# A helical minibinder on a peptidase M15A domain

The binder covers a surface of the peptidase M15A C-terminal domain-containing protein that is built from strands, their connecting loops and short stretches of helix. Aromatic and aliphatic side chains lie there among charged ones, many of them arginines. The 82-residue binder meets this surface mainly through its first and third helices, with a small contribution from the second.

Target sequence: MNLSPHFTLDELTHTDHRQFDNTPNASEMANLVRLAAFLEDVKTVLGGKPVMINSAFRCKQVNDAVGSRDTSQHRIGCAADIRVPGMTPDEVVKAVRAAGLGYDQIIREFDRWTHISIPNNPEDKPRQQALIIDRSGTRQYA

Starting binder sequence: QPMTDDDFNSLQTRLGALREAKTDEGISVEELVRRFGEILETARRFASVLPEARRLLLDFVDFFFPDDPKARERMKRLVRSL

In silico complex, binder last:
Amino acid sequence: MNLSPHFTLDELTHTDHRQFDNTPNASEMANLVRLAAFLEDVKTVLGGKPVMINSAFRCKQVNDAVGSRDTSQHRIGCAADIRVPGMTPDEVVKAVRAAGLGYDQIIREFDRWTHISIPNNPEDKPRQQALIIDRSGTRQYA
Amino acid sequence: QPMTDDDFNSLQTRLGALREAKTDEGISVEELVRRFGEILETARRFASVLPEARRLLLDFVDFFFPDDPKARERMKRLVRSL
Repeated sequence: MNLSPHFTLDELTHTDHRQFDNTPNASEMANLVRLAAFLEDVKTVLGGKPVMINSAFRCKQVNDAVGSRDTSQHRIGCAADIRVPGMTPDEVVKAVRAAGLGYDQIIREFDRWTHISIPNNPEDKPRQQALIIDRSGTRQYA
Repeated sequence: QPMTDDDFNSLQTRLGALREAKTDEGISVEELVRRFGEILETARRFASVLPEARRLLLDFVDFFFPDDPKARERMKRLVRSL
């Protein structure tokens, strides 16, 4: 099922913990529709390049199994870990920031992937928090 | 079986989740050792790991154990044995 032109429910709910039913409820589904629309804006900013989804929605059981906190934005369908073939995470973060997109959080993680999120509530002003997390620790984008 | 790209993606998901737990919760060095050790046990089940996976795991050791050189070196030895 396509939630947007390029992003499907299947890829946004994919998990290796297939013993659990990773089906979003109505509220989580509404968030995934918002997330897919936001990822379309990201894709446009990146020149239409493929945006690969490593992990997005995690139901409570899947979230617990990967060892994440209950307050993770992945838990409610507001976050995705992405990779863009041909671009570094740094290039992705810089392009998204330069375009002024309304991310809640964007993180360059270990130069291997980019974590990106939208606000938990549609009415909330995005934090636009941009971080680098790598072997040296956590720091803000300049 | 050798580690595939999909296996590496799963490993990255678990590492990212533990990273969230560390940055948002004050996890003890002992708890980090236990949880990172579980991730390494999963990786050890492969006949071989991708070189980029080994590099990523070494980077996470530095991230997780910045102030404990003994834990850091012990965990790096475990990663290098993969």

All structures and effects described here come from computational prediction, and none has been measured. Each mutant carries a single mutation and is compared with the parent, meaning the best design up to that point.

## The face around the target's Phe110, Trp113 and Arg135

The mutation D59A trims an aspartate in helix 3 of the binder that lies against the target's Phe110 and Arg135 and forms a salt bridge with the arginine. When it is introduced, the modelled complex is about as tight as before. Alanine gives up the salt bridge but still touches both residues. The binder's Asp62 also pairs with Arg135, which may make this charge dispensable.

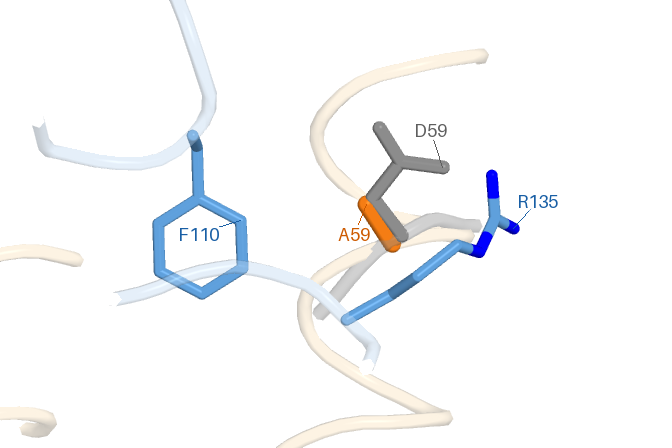
D59A beside the target's Phe110 and Arg135, with the old side chain in gray, the new one in orange and target residues in blue. Each close-up shows one of several predicted models, with close polar atoms joined by dashes; the text goes by what most predictions agree on, which may be fewer bonds.

G16N adds a side chain to helix 1, where the binder's glycine only grazes the target's Trp113. The mutation greatly weakens predicted binding. Asparagine rests on Trp113 and hydrogen-bonds to the target's Glu109, but the binder's Glu20 loses its links to the target's Arg58 and Ser72. The added bulk probably keeps the helix from seating closely, at a cost that the new hydrogen bond cannot repay.

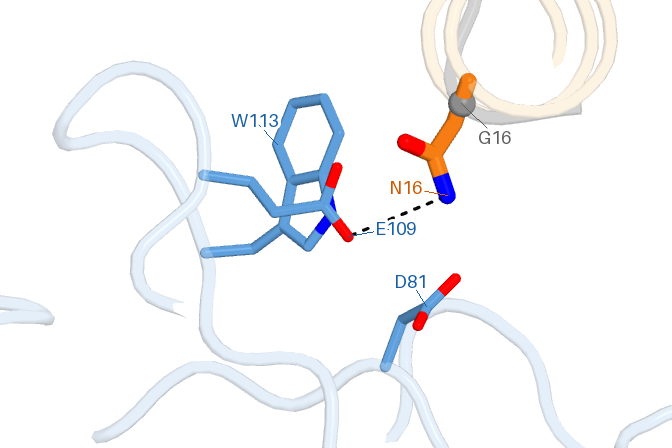
G16N with the target's Asp81, Glu109 and Trp113.

F8A removes a ring in helix 1 that leans on the target's Arg112. The binder carrying it is predicted to underperform the parent. Alanine makes no lasting contact, and a new salt bridge between the binder's Arg14 and the target's Asp16 does not compensate. An aromatic face is a good partner for arginine, and its loss is the likely cause.

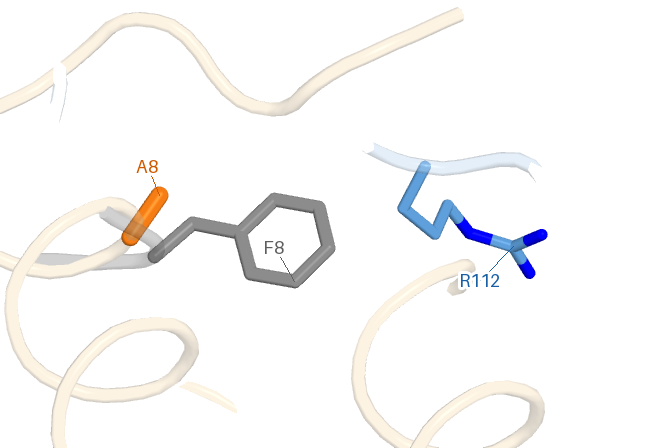
F8A with the target's Arg112.

D62E lengthens the helix 3 acid that sits against the target's Arg135 and pairs with its charge. All told, this mutant is expected to bind much as the parent does. Glutamate preserves both the packing and the salt bridge, presumably because a flexible arginine can accommodate the extra methylene.

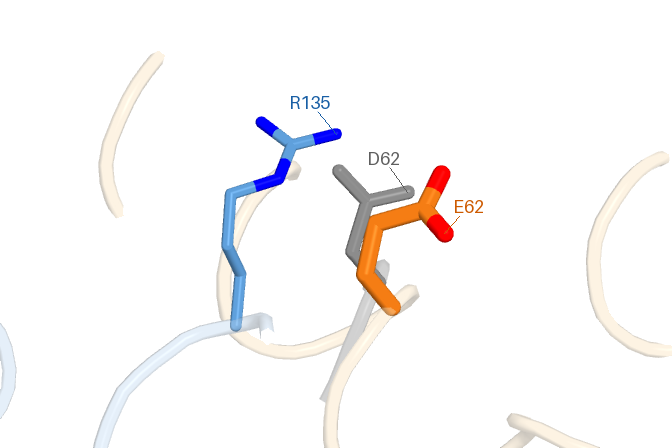
D62E with the target's Arg135.

F60R puts a positive charge in helix 3, in place of a ring that nestles against the target's Phe110 and Trp113. Under this mutation, predicted affinity falls steeply. No reliable arrangement of the complex emerges, so the arginine's contacts are unknown. Burying a charge among aromatic rings, close to the target's own Arg112, would plausibly be costly.

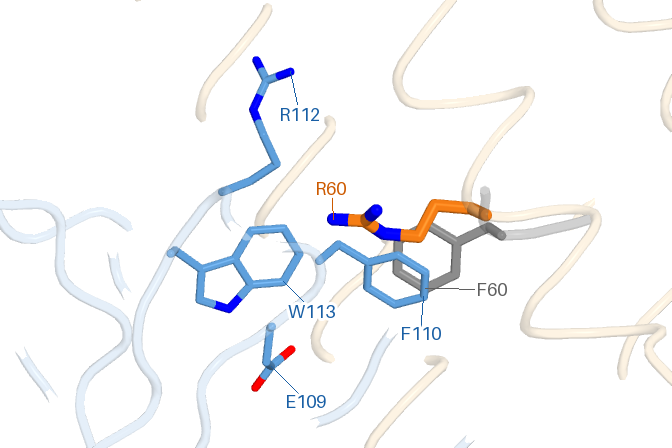
F60R with the target's Glu109, Phe110, Arg112 and Trp113.

## Contacts near the target's Asn54, Asp16 and Gly67 loop

N9I replaces an asparagine in helix 1 that touches the target's Asn54 and hydrogen-bonds to its backbone. In silico, the mutation should raise affinity, and this mutant becomes the parent. Isoleucine stays against Asn54 without the hydrogen bond. A nonpolar side chain sheds water more easily and isoleucine suits a helix better than asparagine, and either property could explain the gain.

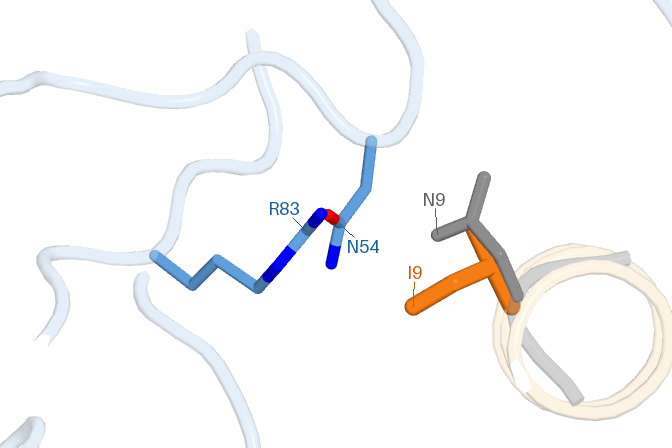
N9I with the target's Asn54 and Arg83.

R35Q shortens and neutralizes an arginine in helix 2. It hydrogen-bonds to the backbone of the target's Gly67 in the starting design, but only brushes that residue in the current parent. With this mutation, the complex is predicted to be far weaker. The binder's placement becomes uncertain, and so slight a contact does not explain so large a loss.

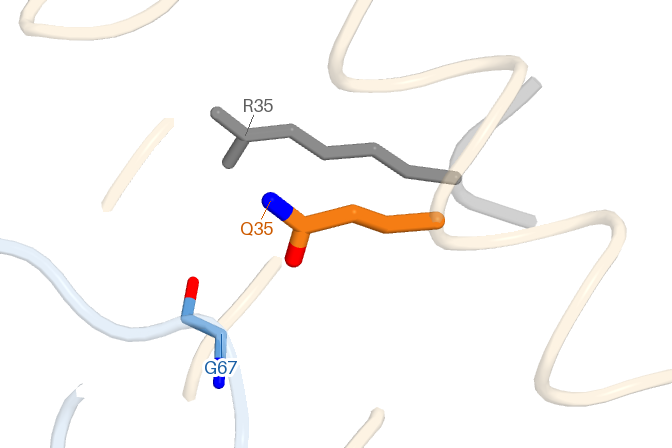
R35Q near the target's Gly67, with the mutant superimposed on the parent's pose.

S10H enlarges a serine in helix 1 that hydrogen-bonds to the target's Asp16. The mutation leaves computed binding essentially unchanged. Histidine keeps the hydrogen bond and also lies against the aspartate, suggesting that the site has room for polar donors of different sizes. Serine stays in the parent.

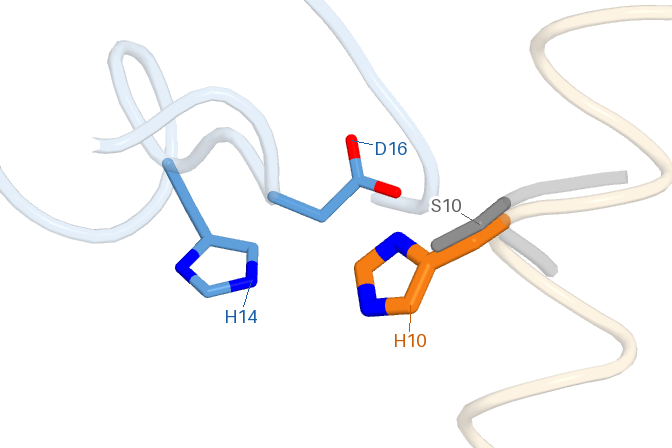
S10H with the target's His14 and Asp16.

E20Q removes the charge from a glutamate in helix 1 that forms a salt bridge with the target's Arg58 and hydrogen bonds with Ser68 and Ser72. This mutant is predicted to fall far short of the parent. Glutamine holds no stable contact and the binder shifts, separating its Ala17 from the target's Val66 and breaking the salt bridge from its Asp59 to Arg135. Since glutamine is nearly the same size as glutamate, the carboxylate itself appears to anchor the helix.

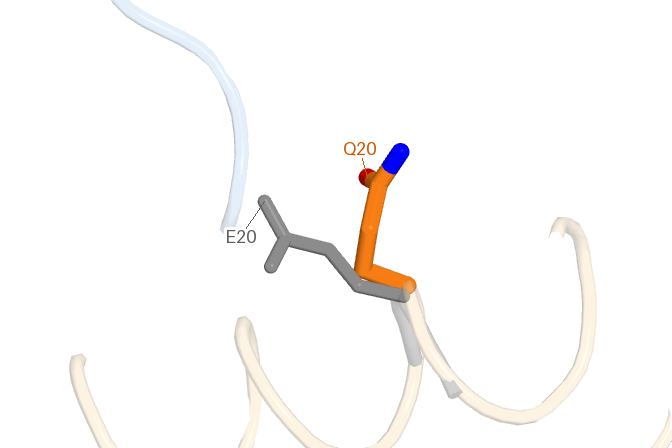
E20Q, with the parent binder superimposed on the new pose and no target residue near enough to draw.

A17K brings a long, charged side chain to helix 1, where alanine tucks against the target's Val66 and Ser68. Overall, the mutant is expected to bind much more weakly. The prediction settles on no dependable binding mode. There is probably too little room for lysine, whose charge would also lie near the target's Arg58.

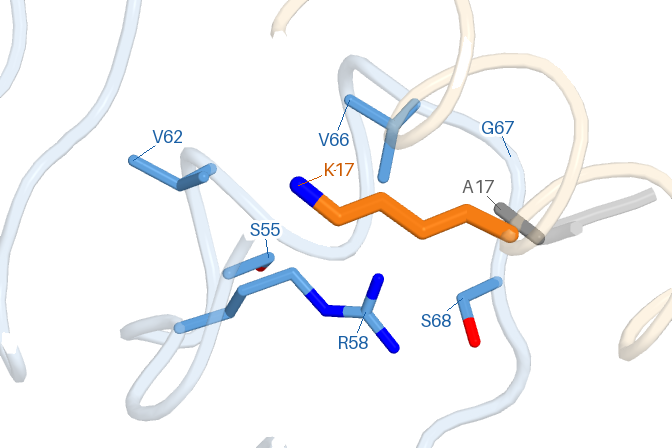
A17K with nearby target residues, including Arg58, Val66 and Ser68.

## Helix 3 and the polar contacts of helix 1

E52P places proline in helix 3, where the binder's glutamate makes only glancing contact with the target's Arg112. Under this mutation, modelled affinity holds steady. Proline touches the arginine just as lightly. The position seems peripheral, and it lies near the start of the helix, where proline is most easily accommodated.

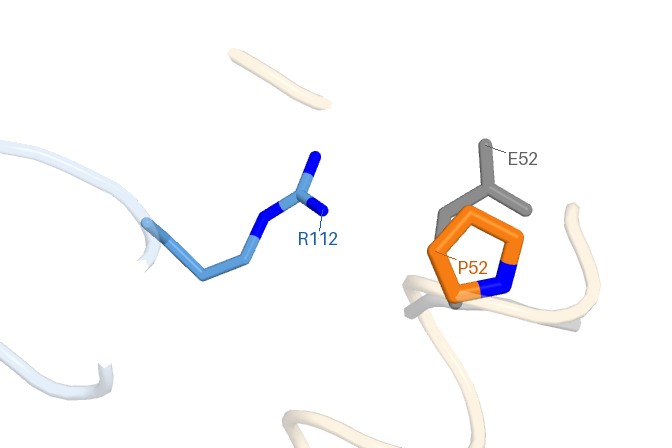
E52P with the target's Arg112.

F63Q substitutes a polar amide for a ring in helix 3 that contacts the target's Phe110, Ile133 and Gly137. By calculation, it should lower affinity sharply. The mutant cannot be placed on the target with confidence. Glutamine probably lacks the broad nonpolar face needed to cover this patch.

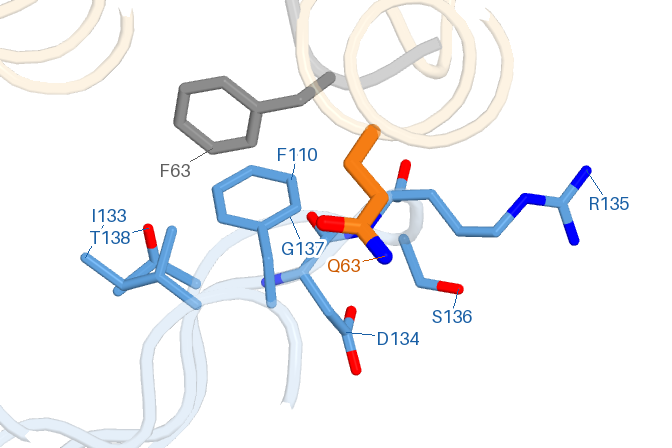
F63Q superimposed on the parent's pose, with target residues including Phe110, Ile133 and Gly137.

E20F exchanges the helix 1 glutamate that engages the target's Arg58, Ser68 and Ser72 for an aromatic ring. When it is introduced, the predicted complex is much weaker. Phenylalanine merely skims Ser68. The binder's Ser10 now rests on the target's Asp16, but its Asp24 loses a salt bridge to the target's Arg69. As with glutamine, the missing carboxylate is the likely problem.

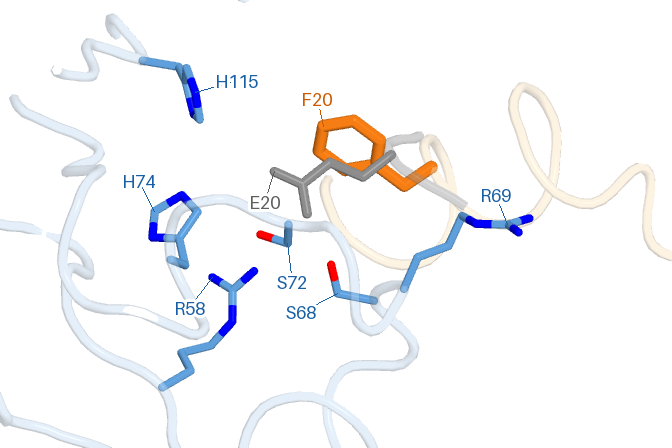
E20F with nearby target residues, including Arg58, Ser68 and Ser72.

## The helix 1 ridge and the target's Ile133 patch

R14S shortens an arginine in helix 1 that lightly touches the target's Ala65 and Val66. The mutation weakens predicted binding. Serine makes no persistent contact, the salt bridge from the binder's Asp24 to the target's Arg69 disappears, and the binder's Lys76 comes close to the like-charged Arg135 of the target. These distant changes suggest a small readjustment of the binder, perhaps because serine supports the helix less well.

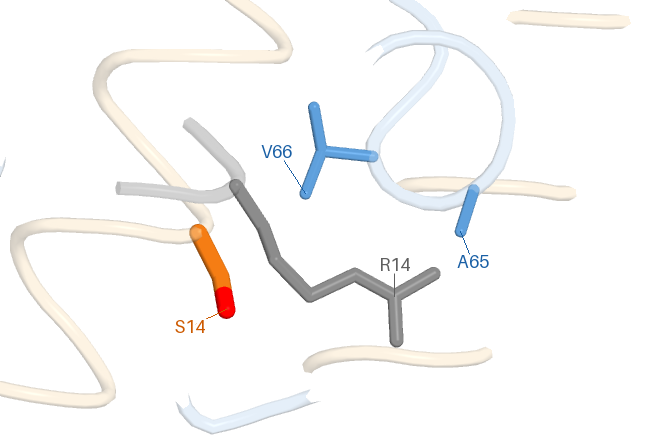
R14S with the target's Ala65 and Val66.

R19P introduces proline well inside helix 1, replacing an arginine that pairs with the target's Glu109 and lies along Ile133. The binder carrying it is predicted to perform far worse than the parent. Proline touches the target's Phe110 and Ile133, but the salt bridge is gone and the helix changes partners. The binder's Phe8 moves from Arg112 to Arg83, its Gln12 moves from Trp113 to Asn54, and its Ala17 leaves Ser68. Both the lost charge and a distorted backbone may contribute, and this mutant cannot separate them.

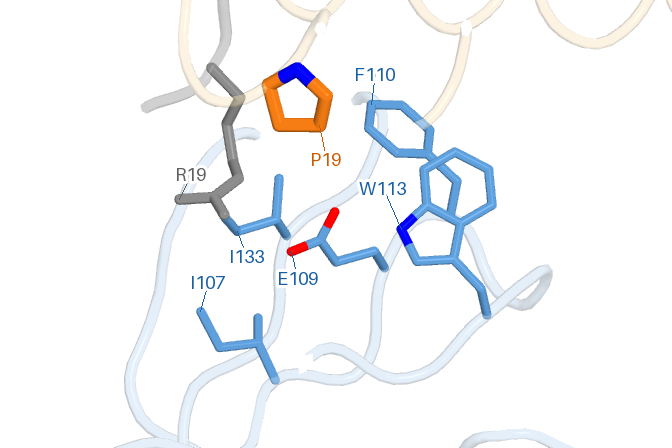
R19P with nearby target residues, including Glu109, Phe110 and Ile133.

D6Y puts a large ring near the start of helix 1, where aspartate scarcely meets the target's Asp16. On balance, the mutant is expected to bind more weakly. Tyrosine finds the target's His14, but the binder's Asp24 loses its salt bridge to Arg69 and its Leu56 comes away from Arg112. The new contact at one end may tilt the binder away from better ones elsewhere.

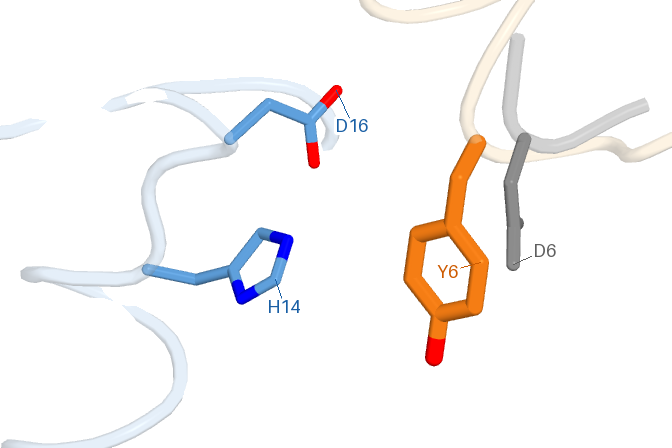
D6Y with the target's His14 and Asp16.

F63L keeps a nonpolar side chain in helix 3 but removes the ring that covers the target's Phe110, Ile133 and Gly137. Under this mutation, computed affinity drops a long way. Leucine touches Phe110, Arg135 and Gly137 but misses Ile133, and the binder's Leu56 loses contact with the target's Arg112. Taken with F63Q, this suggests that the patch needs the size and flat shape of a ring as well as nonpolar character.

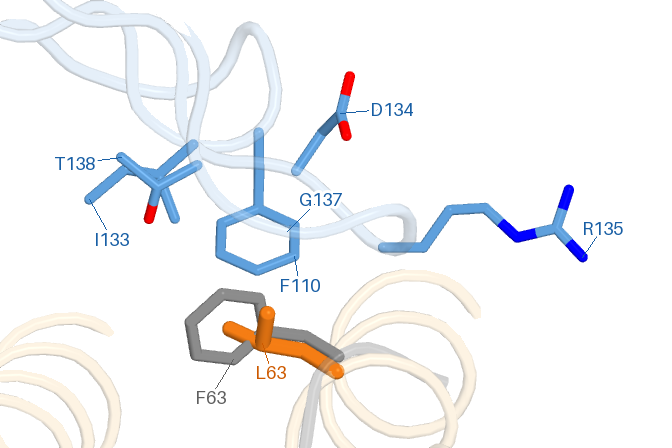
F63L with nearby target residues, including Phe110, Ile133, Arg135 and Gly137.

A21V enlarges an alanine in helix 1 that only just reaches the target's Gly67 and Arg69. In silico, the mutation should increase affinity, and it is carried forward. Valine fits against the target's Ser68 and Arg69, while the binder's Phe63 gains contact with the target's Asp134. The added methyl groups probably fill a gap beside the loop without displacing the neighboring Glu20.

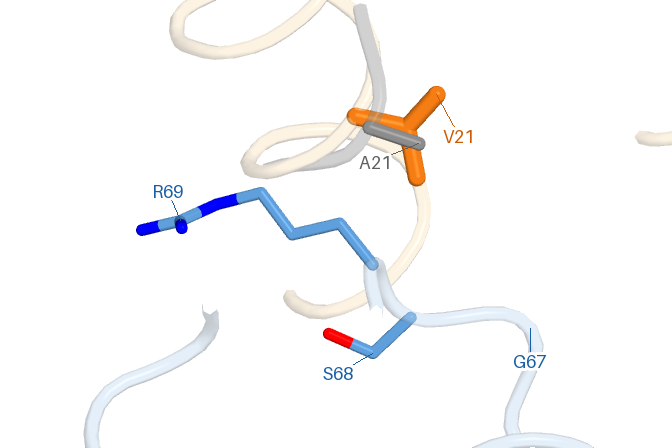
A21V with the target's Gly67, Ser68 and Arg69.

The best design overall combines N9I and A21V. It is predicted to bind more strongly than the starting design, and its interface is modelled with confidence.

Final binder sequence: QPMTDDDFISLQTRLGALREVKTDEGISVEELVRRFGEILETARRFASVLPEARRLLLDFVDFFFPDDPKARERMKRLVRSL

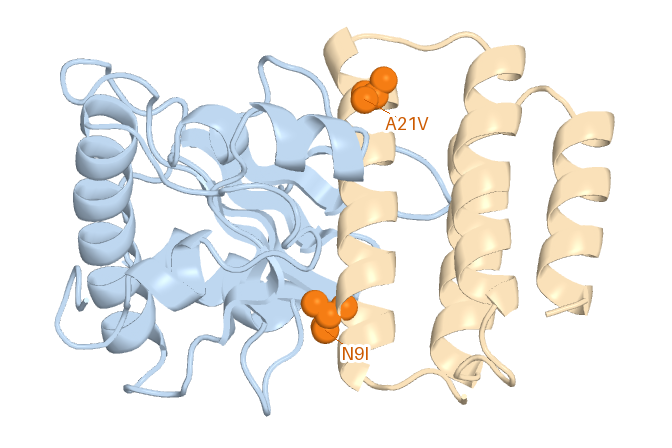
The final complex, with the target in pale blue, the binder in pale orange and the side chains that differ from the start as orange spheres.

## What this target wants from a binder

The predictions favor a polar anchor in helix 1 combined with aromatic packing from helix 3. The binder's Glu20 supplies a carboxylate to the target's Arg58, Ser68 and Ser72. Its Phe60 and Phe63 cover the patch formed by the target's Phe110, Trp113 and Ile133, and its Phe8 supplies a ring for Arg112.

Along helix 1, the models prefer small residues at positions 16 and 17, and branched nonpolar ones at 9 and 21. They also favor keeping the binder's Arg14, Arg19 and Arg35, although the reasons are less certain. Positions 10, 52, 59 and 62 each tolerate the one substitution tested.

The changes to avoid, by these predictions, are removing the charge at position 20, replacing the interface rings, adding bulk at 6, 16 or 17, and placing proline in the middle of helix 1. A new contact appears to help only when the rest of the interface stays seated.